Q: How does a nanobody grip a surface where small hydrophobic patches lie among charged side chains and a polar, glycine-rich loop? The target is a bacterial NAD(P)-binding domain-containing protein.

Target sequence: MKNILFIGASGFVGSAILKEALERGHSVTALIRDPAKLTIRHPNLNAVSGNASSADEITCTAKGMDVVISAYNPGWKNPNIYQEILATYPAIIAGTKRAGVGRLLVVGGAGSLNVTPGRSLIESGQIPASLLPGVKGQAEVYSRLLIPEKKLDWVFFSPSAELFSGKRTGNFRLGKDDLIVDGQGQSRISVQDYAAAMIDEMEHPAHHRERFTAGY

Starting nanobody: EVQLLESGGGLVQPGGSLRLSCAASGFYLFLKRMSWVRQAPGKGPEWVSGIGGLLGNKYYARSVKGRFTISRDNSKNTLYLQMNSLRAEDTAVYYCARSDGDGDDPDFSPDYEYRGQGTLVTVSS

Backbone model:
């Protein structure tokens, strides 16, 4: 039983992780700009109005928590997505540390995973231009903000290239820095299995200040 | 919400060329295996070419290899088929189709539930 501060709970990925955490009996405080957007109801869920870009608000809300989980994304259609990701994650990291919470799990991006030796998905040229700002922003959270962070036990959990709404099967592979690709050349995982893997890592830490990934 | 719209068909002489386009909406092309399938009058569907995986690996039926080139523009979410050295037996309605990843073999039986209305190619003197 963990007390979780959860950032980004109303999005596609965040809501799947929230459901998994609540179903396992964890206590969740969701820091959310508009609590009315959170449609999930549960006795162990408390929604608090707040600004994820404010280290002070994160500090106050995270005090006494066992872990912070962030699925923060300002929206893939937001024209300022790159800038907002890189403005907000310093506040999440600083606020987590100032609150005395030693554990941070971040919904990562697939962009910095290798698709061939020495070549990332971003470097492959396959990502459409409309997605690049958000993909690059999340990759820079990993390379510029988390890699140098030595005082926080962080995890950057990169999904497969496609997260989709499917089933919770429990059958997936784990990896580190290489994109997981199936026998048909696709990289995918259901958001339900991704959520299960995130909460597994929270409950039984196997990764410390490193990135991992999952896929079929 | 998934829509595929083929264009670029027409009448062409043997030995000529055409370029087909398929505009996709409702999903990102680069995440999916995509195919061109054709159906000649009085025949069943025939798989022509595919592009798939995140690296965009390309596959061709033996009957078109060396003459047809599949490509995609992921930023325009558009699939293409460049058809050169056209022959009368290439006359067909051409469809683009999306695979939801159920097959073991990329050149067999793609899921035709996600295909467009088709574009007619006629190769005739």
């Amino acid at each position: 039983m963990k007390n979780i501060l959860f950032i980004g709970a109303s999005g596609f990925v965040g809501s799947a992780i929230l459901k998994e955490a609540l179903e396992r009996g964890h206590s969740v405080t969701a820091l959310i700009r508009d609590p009315a957007k959170l449609t999930i109801r549960h006795p162990n869920l408390n929604a608090v109005s707040g600004n994820a870009s404010s280290a002070d608000e994160i500090t106050c809300t995270a005090k006494g928590m066992d872990v912070v989980i962030s699925a923060y994304n300002p929206g893939w259609k937001n024209p300022n997505i790159y800038q907002e990701i890189l403005a907000t994650y310093p506040a999440i990291i600083a606020g987590t540390k100032r609150a005395g919470v030693g554990r941070l799990l971040v919904v990562g991006g697939a962009g910095s995973l290798n698709v061939t030796p020495g070549r990332s998905l971003i470097e492959s040229g396959q990502i459409p231009a409309s997605l690049l700002p958000g993909v690059k922003g999340q990759a820079e959270v990993y390379s510029r903000l988390l890699i140098p962070e030595k005082k926080l036990d962080w995890v950057f959990f990169s999904p497969s290239a496609e997260l989709f709404s499917g089933k919770r099967t429990g059958n997936f592979r784990l990896g580190k820095d290489d994109l997981i690709v199936d026998g048909q050349g696709q990289s995918r995982i259901s958001v339900q299995d991704y959520a299960a893997a995130m909460i597994d890592e929270m409950e039984h830490p196997a990764h410390h200040r490193e990135r991992f990934t999952a896929g079929y | 919400e998934v829509q595929l719209l083929e264009s670029g068909g027409g009448l062409v002489q043997p030995g000529g060329s055409l370029r087909l386009s398929c505009a996709a909406s409702g999903f990102y092309l680069f995440l999916k295996r995509m195919s061109w399938v054709r159906q000649a009058p009085g025949k069943g569907p025939e798989w022509v070419s595919g592009i798939g995986g995140l690296l965009g690996n390309k596959y061709y039926a033996r009957s078109v290899k060396g003459r047809f080139t599949i490509s995609r523009d992921n930023s325009k979410n558009t699939l293409y088929l460049q058809m050169n050295s056209l022959r009368a037996e290439d006359t067909a309605v051409y469809y683009c189709a999306r695979s939801d990843g159920d097959g073991d073999d990329p050149d067999f039986s793609p899921d035709y539930e996600y295909r467009g209305q088709g574009t007619l190619v006629t190769v005739s003197s």

A: It has to cover the greasy patches without leaving buried polar groups unpaired. All structures and outcomes here are computed and would need experimental confirmation. Numbering runs sequentially along each chain, not by an antibody scheme.

Q: With L54→I/D104→K, does the binder become less sticky?

A: No, it is predicted to be stickier, and becomes the running best. In CDR2, residue 54 trades packing against target A161 for L179 and S187, keeping its backbone hydrogen bond with target G185. In CDR3, D104 grazes target Q184, while K104 has no steady partner. Binder R33 gains a hydrogen bond to the Q184 backbone. Isoleucine's branching may fit better, though neither replacement is tested alone.

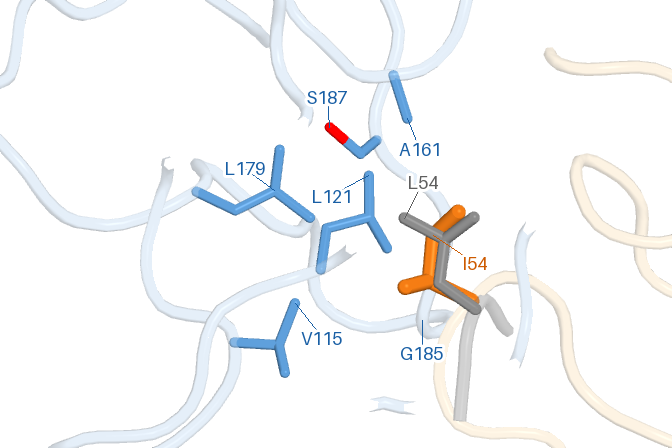
L54→I, with the old side chain gray, the new one orange and target residues, including A161, L179 and S187, blue. These views use one predicted model apiece and draw its polar contacts as dashes; the discussion ignores those that don't recur across predictions.

Q: Describe the change in predicted affinity from P106→I.

A: Predicted affinity holds steady, so proline stays. This CDR3 proline has no lasting contact, and isoleucine only brushes target Q184, probably burying little. Binder R33 bonds to the side chain of Q184 instead of its backbone.

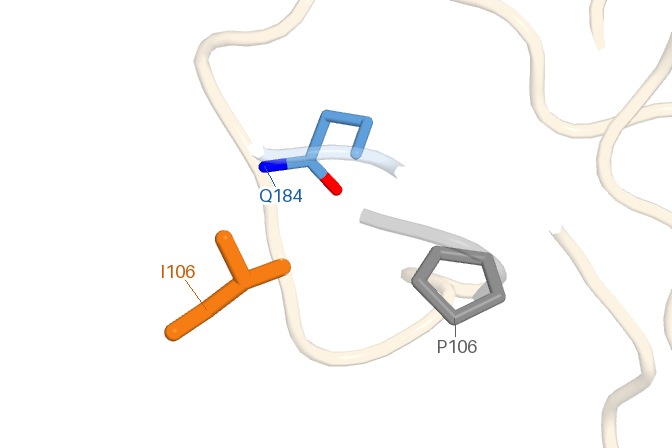
P106→I near target Q184, with the old binder overlaid on the new pose.

Q: Before I order G103→N, does it hurt binding?

A: No, it is predicted to be essentially neutral, and is not kept. Neither residue engages the target steadily from this CDR3 position. Binder R33 loses its bond to the target Q184 backbone at no apparent cost.

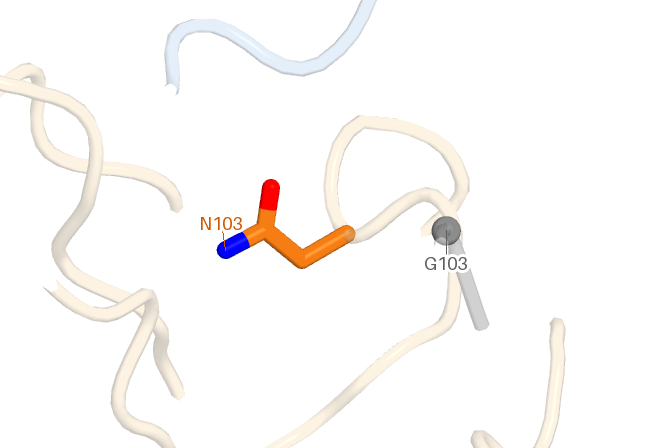
G103→N, with the old binder overlaid on the new pose and no target residue close enough to draw.

Q: State whether F30→S/L31→T is favourable or unfavourable for binding.

A: Strongly unfavourable in the prediction, so both are dropped. In the running best's CDR1, F30 rests on target Q126 and P128, and L31 on target A161 and E162. The variant cannot be placed reliably. Small polar side chains plausibly sacrifice that packing, but their separate effects are unknown.

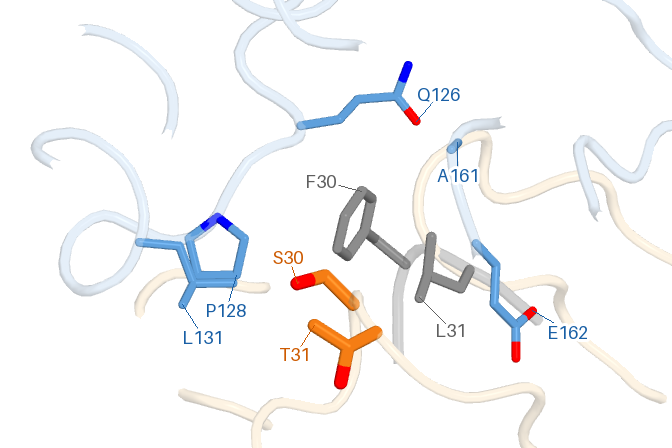
F30→S/L31→T beside target Q126, P128, A161 and E162.

Q: Is G53→K/I54→V an upgrade?

A: No, a large predicted downgrade, and the running best stands. Binder G53 lightly touches target G185, and I54 lies against target L179 and S187; the variant has no dependable binding geometry. Lysine may crowd the target loop, valine may fall short of L179, or both.

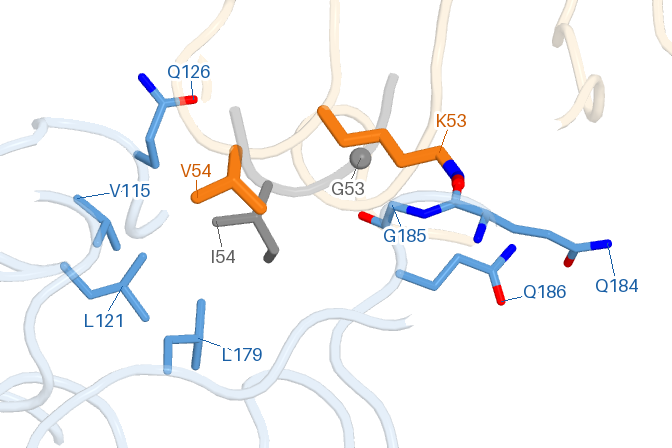
G53→K/I54→V among target residues including L179, G185 and Q186.

Q: Does D100→E/K104→Q make the binder less sticky?

A: No, it is modelled as about equally sticky, and is not adopted. In CDR3, residue 100 loses a faint contact with target Q186, while the previously free residue 104 now skims target G183 and Q184. Binder R33 loses its bond to Q184 and its packing on Q186, suggesting that these are dispensable.

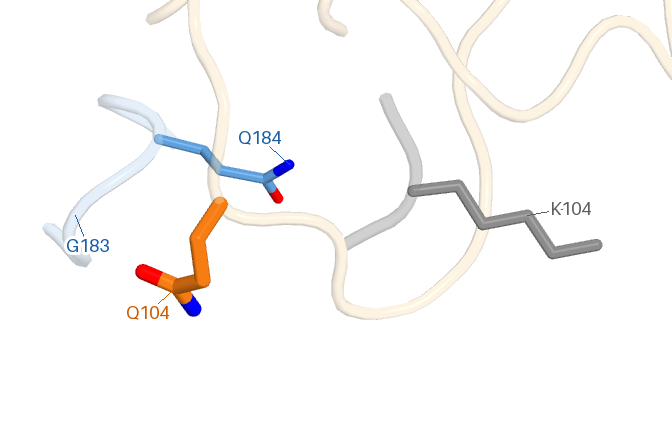
K104→Q near target G183 and Q184, with the old binder overlaid on the new pose.

Q: How does predicted affinity change with F30→L/G101→L?

A: Predicted affinity falls sharply, and neither is kept. Binder F30 covers target Q126 and P128, whereas G101 in CDR3 has no stable contact. No trustworthy complex emerges for the variant. Leucine may be a poor substitute for a flat ring, although losing glycine could also strain CDR3.

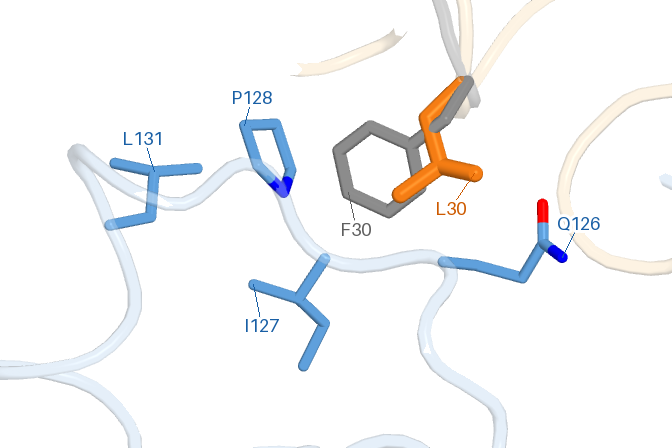
F30→L near target Q126, I127, P128 and L131, with the variant overlaid on the earlier pose.

Q: Before G103→S/D111→G goes on the order sheet, does it hurt binding?

A: No, the computed effect is about neutral, leaving the running best unchanged. Neither CDR3 position holds the target before or after. Binder R33 switches its hydrogen bond from the backbone of target Q184 to its side chain.

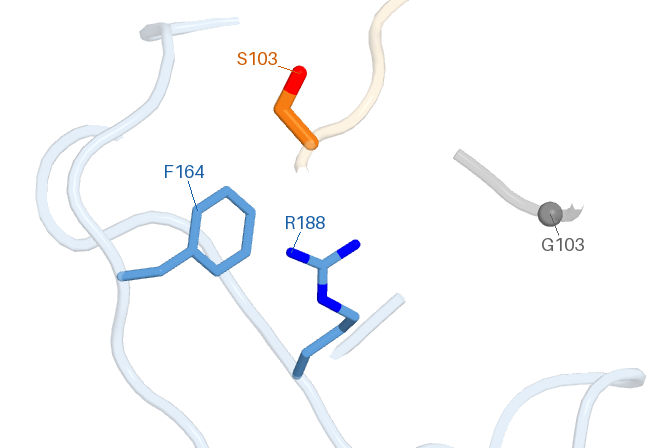
G103→S with target F164 and R188, the old binder overlaid on the new pose.

Q: Is L31→F/D100→Y favourable or unfavourable?

A: Unfavourable for predicted binding, so it is set aside. Binder F31 meets target A161 and E162 as leucine does, and Y100 loses aspartate's light touch on target Q186. Binder F30 gains target L121, while R33 loses its bond to target Q184. These contacts do not clearly explain the decline.

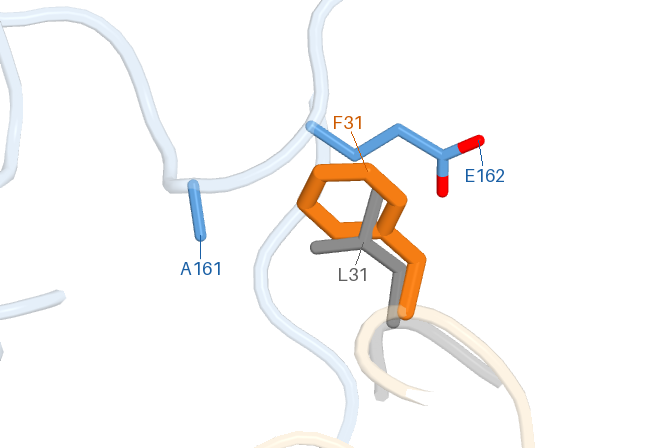
L31→F beside target A161 and E162.

Q: Would L31→H/I54→E be an upgrade?

A: No, a steep downgrade by prediction, and it is discarded. Binder L31 sits against target A161 and E162, and I54 against target L179 and S187; the variant's placement is uncertain. Both replacements add polarity at packing sites, and burying glutamate's charge beside L179 could be costly.

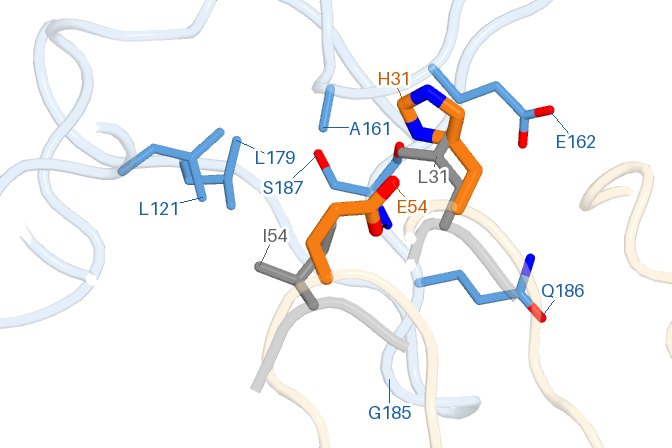
L31→H/I54→E among target residues including A161, E162, L179 and S187.

Q: With G53→A/D100→T, does the binder become less sticky?

A: No, it is expected to be stickier, and both join the running best. Where G53 grazes target G185, A53 packs against target Q186. Residue 100 shifts its light contact from Q186 to target Q184. The gain comes despite binder R33 losing its Q184 bond and Q186 packing, and I54 its backbone bond with G185. A methyl group may fill a space too small for lysine, but threonine could also contribute.

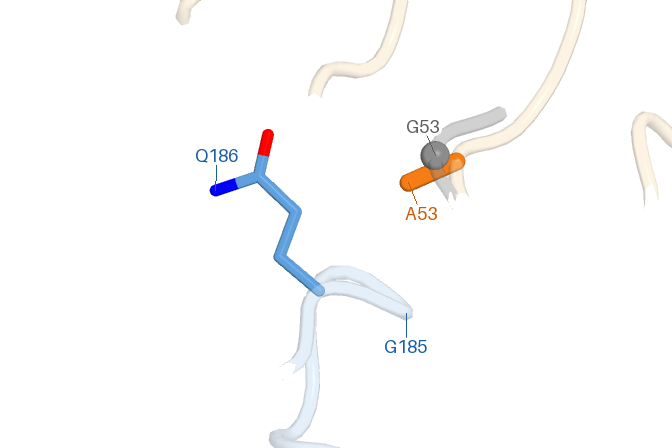
G53→A beside target G185 and Q186.

Q: Describe what Y28→L/L55→N does to predicted affinity.

A: Predicted affinity drops a long way, so neither carries forward. In CDR1, L28 still contacts target L131, as tyrosine does. In CDR2, N55 loses leucine's hold on target V115. That lost hydrophobic contact is a plausible cause, though removing the tyrosine ring may matter too.

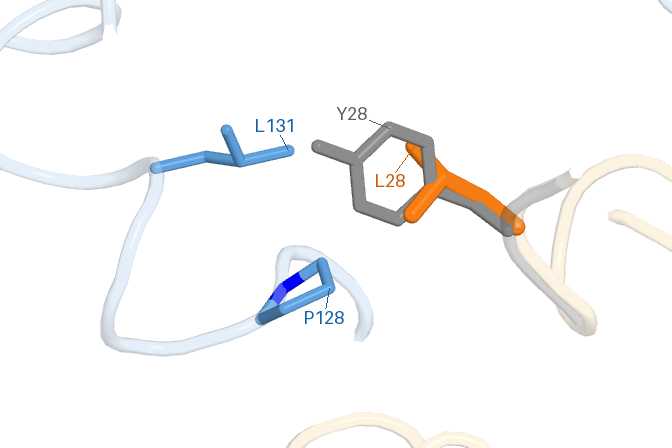
Y28→L beside target P128 and L131.

Q: Before I order D107→S, does it hurt binding?

A: No, it is predicted to help, and enters the running best. Neither residue at this CDR3 position touches the target steadily, but binder K104 gains packing against target G185. The benefit seems indirect: removing a charge may let the loop settle differently.

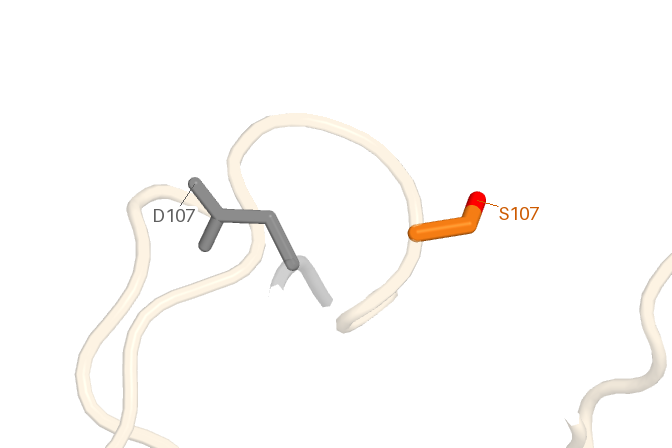
D107→S, with the old binder overlaid on the new pose and no target residue close enough to draw.

Q: State whether F30→H is favourable or unfavourable.

A: Strongly unfavourable for predicted binding, so F30 stays. Phenylalanine lies on target Q126 and P128, whereas histidine leaves the binder without a convincing docked position. This lone replacement isolates position 30. Together with the serine and leucine variants, it suggests that the patch needs a ring that is both broad and nonpolar, a common partner for proline.

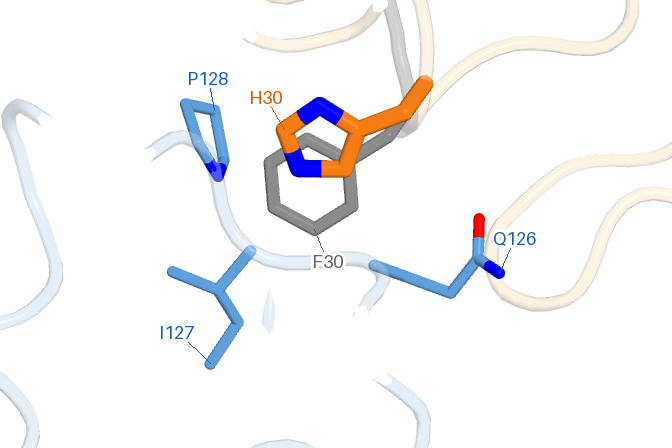
F30→H near target Q126, I127 and P128, with the variant overlaid on the earlier pose.

Q: Is L31→V/G101→F an upgrade?

A: No, a predicted downgrade, and it is not retained. Binder V31 keeps leucine's contacts with target A161 and E162. In the running best, the G101 backbone now hydrogen-bonds to target Q184, which F101 merely brushes. Binder K104 loses its packing on target G185, while R33 regains packing on target Q186. Bulk at 101 may disturb CDR3, though the shorter valine could share the blame.

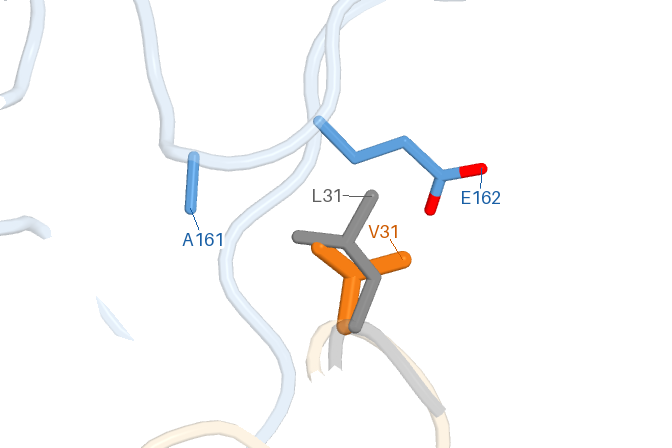
L31→V beside target A161 and E162.

Q: Which design is best overall?

A: The one carrying G53→A/L54→I/D100→T/D104→K/D107→S. It is predicted to bind far better than the start, with a confidently modelled interface.

Final sequence: EVQLLESGGGLVQPGGSLRLSCAASGFYLFLKRMSWVRQAPGKGPEWVSGIGAILGNKYYARSVKGRFTISRDNSKNTLYLQMNSLRAEDTAVYYCARSTGDGKDPSFSPDYEYRGQGTLVTVSS

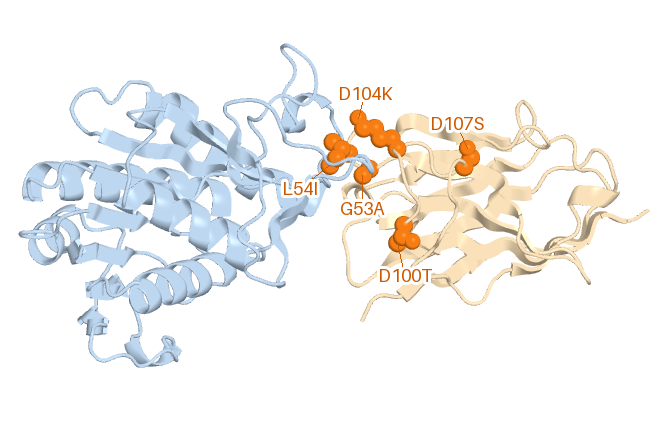
The final complex, with the target pale blue, the binder pale orange and side chains that differ from the start as orange spheres.

Q: What does this target want from a binder?

A: The predictions favour hydrophobic packing from CDR1 and CDR2. The clearest case is binder F30 on target Q126 and P128. Paired replacements also support keeping Y28 on target L131, L31 on target A161 and E162, I54 on target L179, L55 on target V115, and a small A53 on target Q186.

Polar contacts surround these patches. Binder K32 forms a salt bridge with target E162, though it lies near the like-charged target R188. Framework R72 and N74 hydrogen-bond to target Q126, and S75 to the target A129 backbone; none of these positions is varied. The binder's R33 backbone bonds to target Q186, and the backbones of T100, G101 and K104 engage target G183 and Q184, with serine favoured over aspartate at binder position 107.

The predictions argue against replacing F30 and, less directly, against polar residues at 31, 54 or 55, resizing L31, or adding large side chains at 53 or 101. The replacements at 103 and 106 make little predicted difference.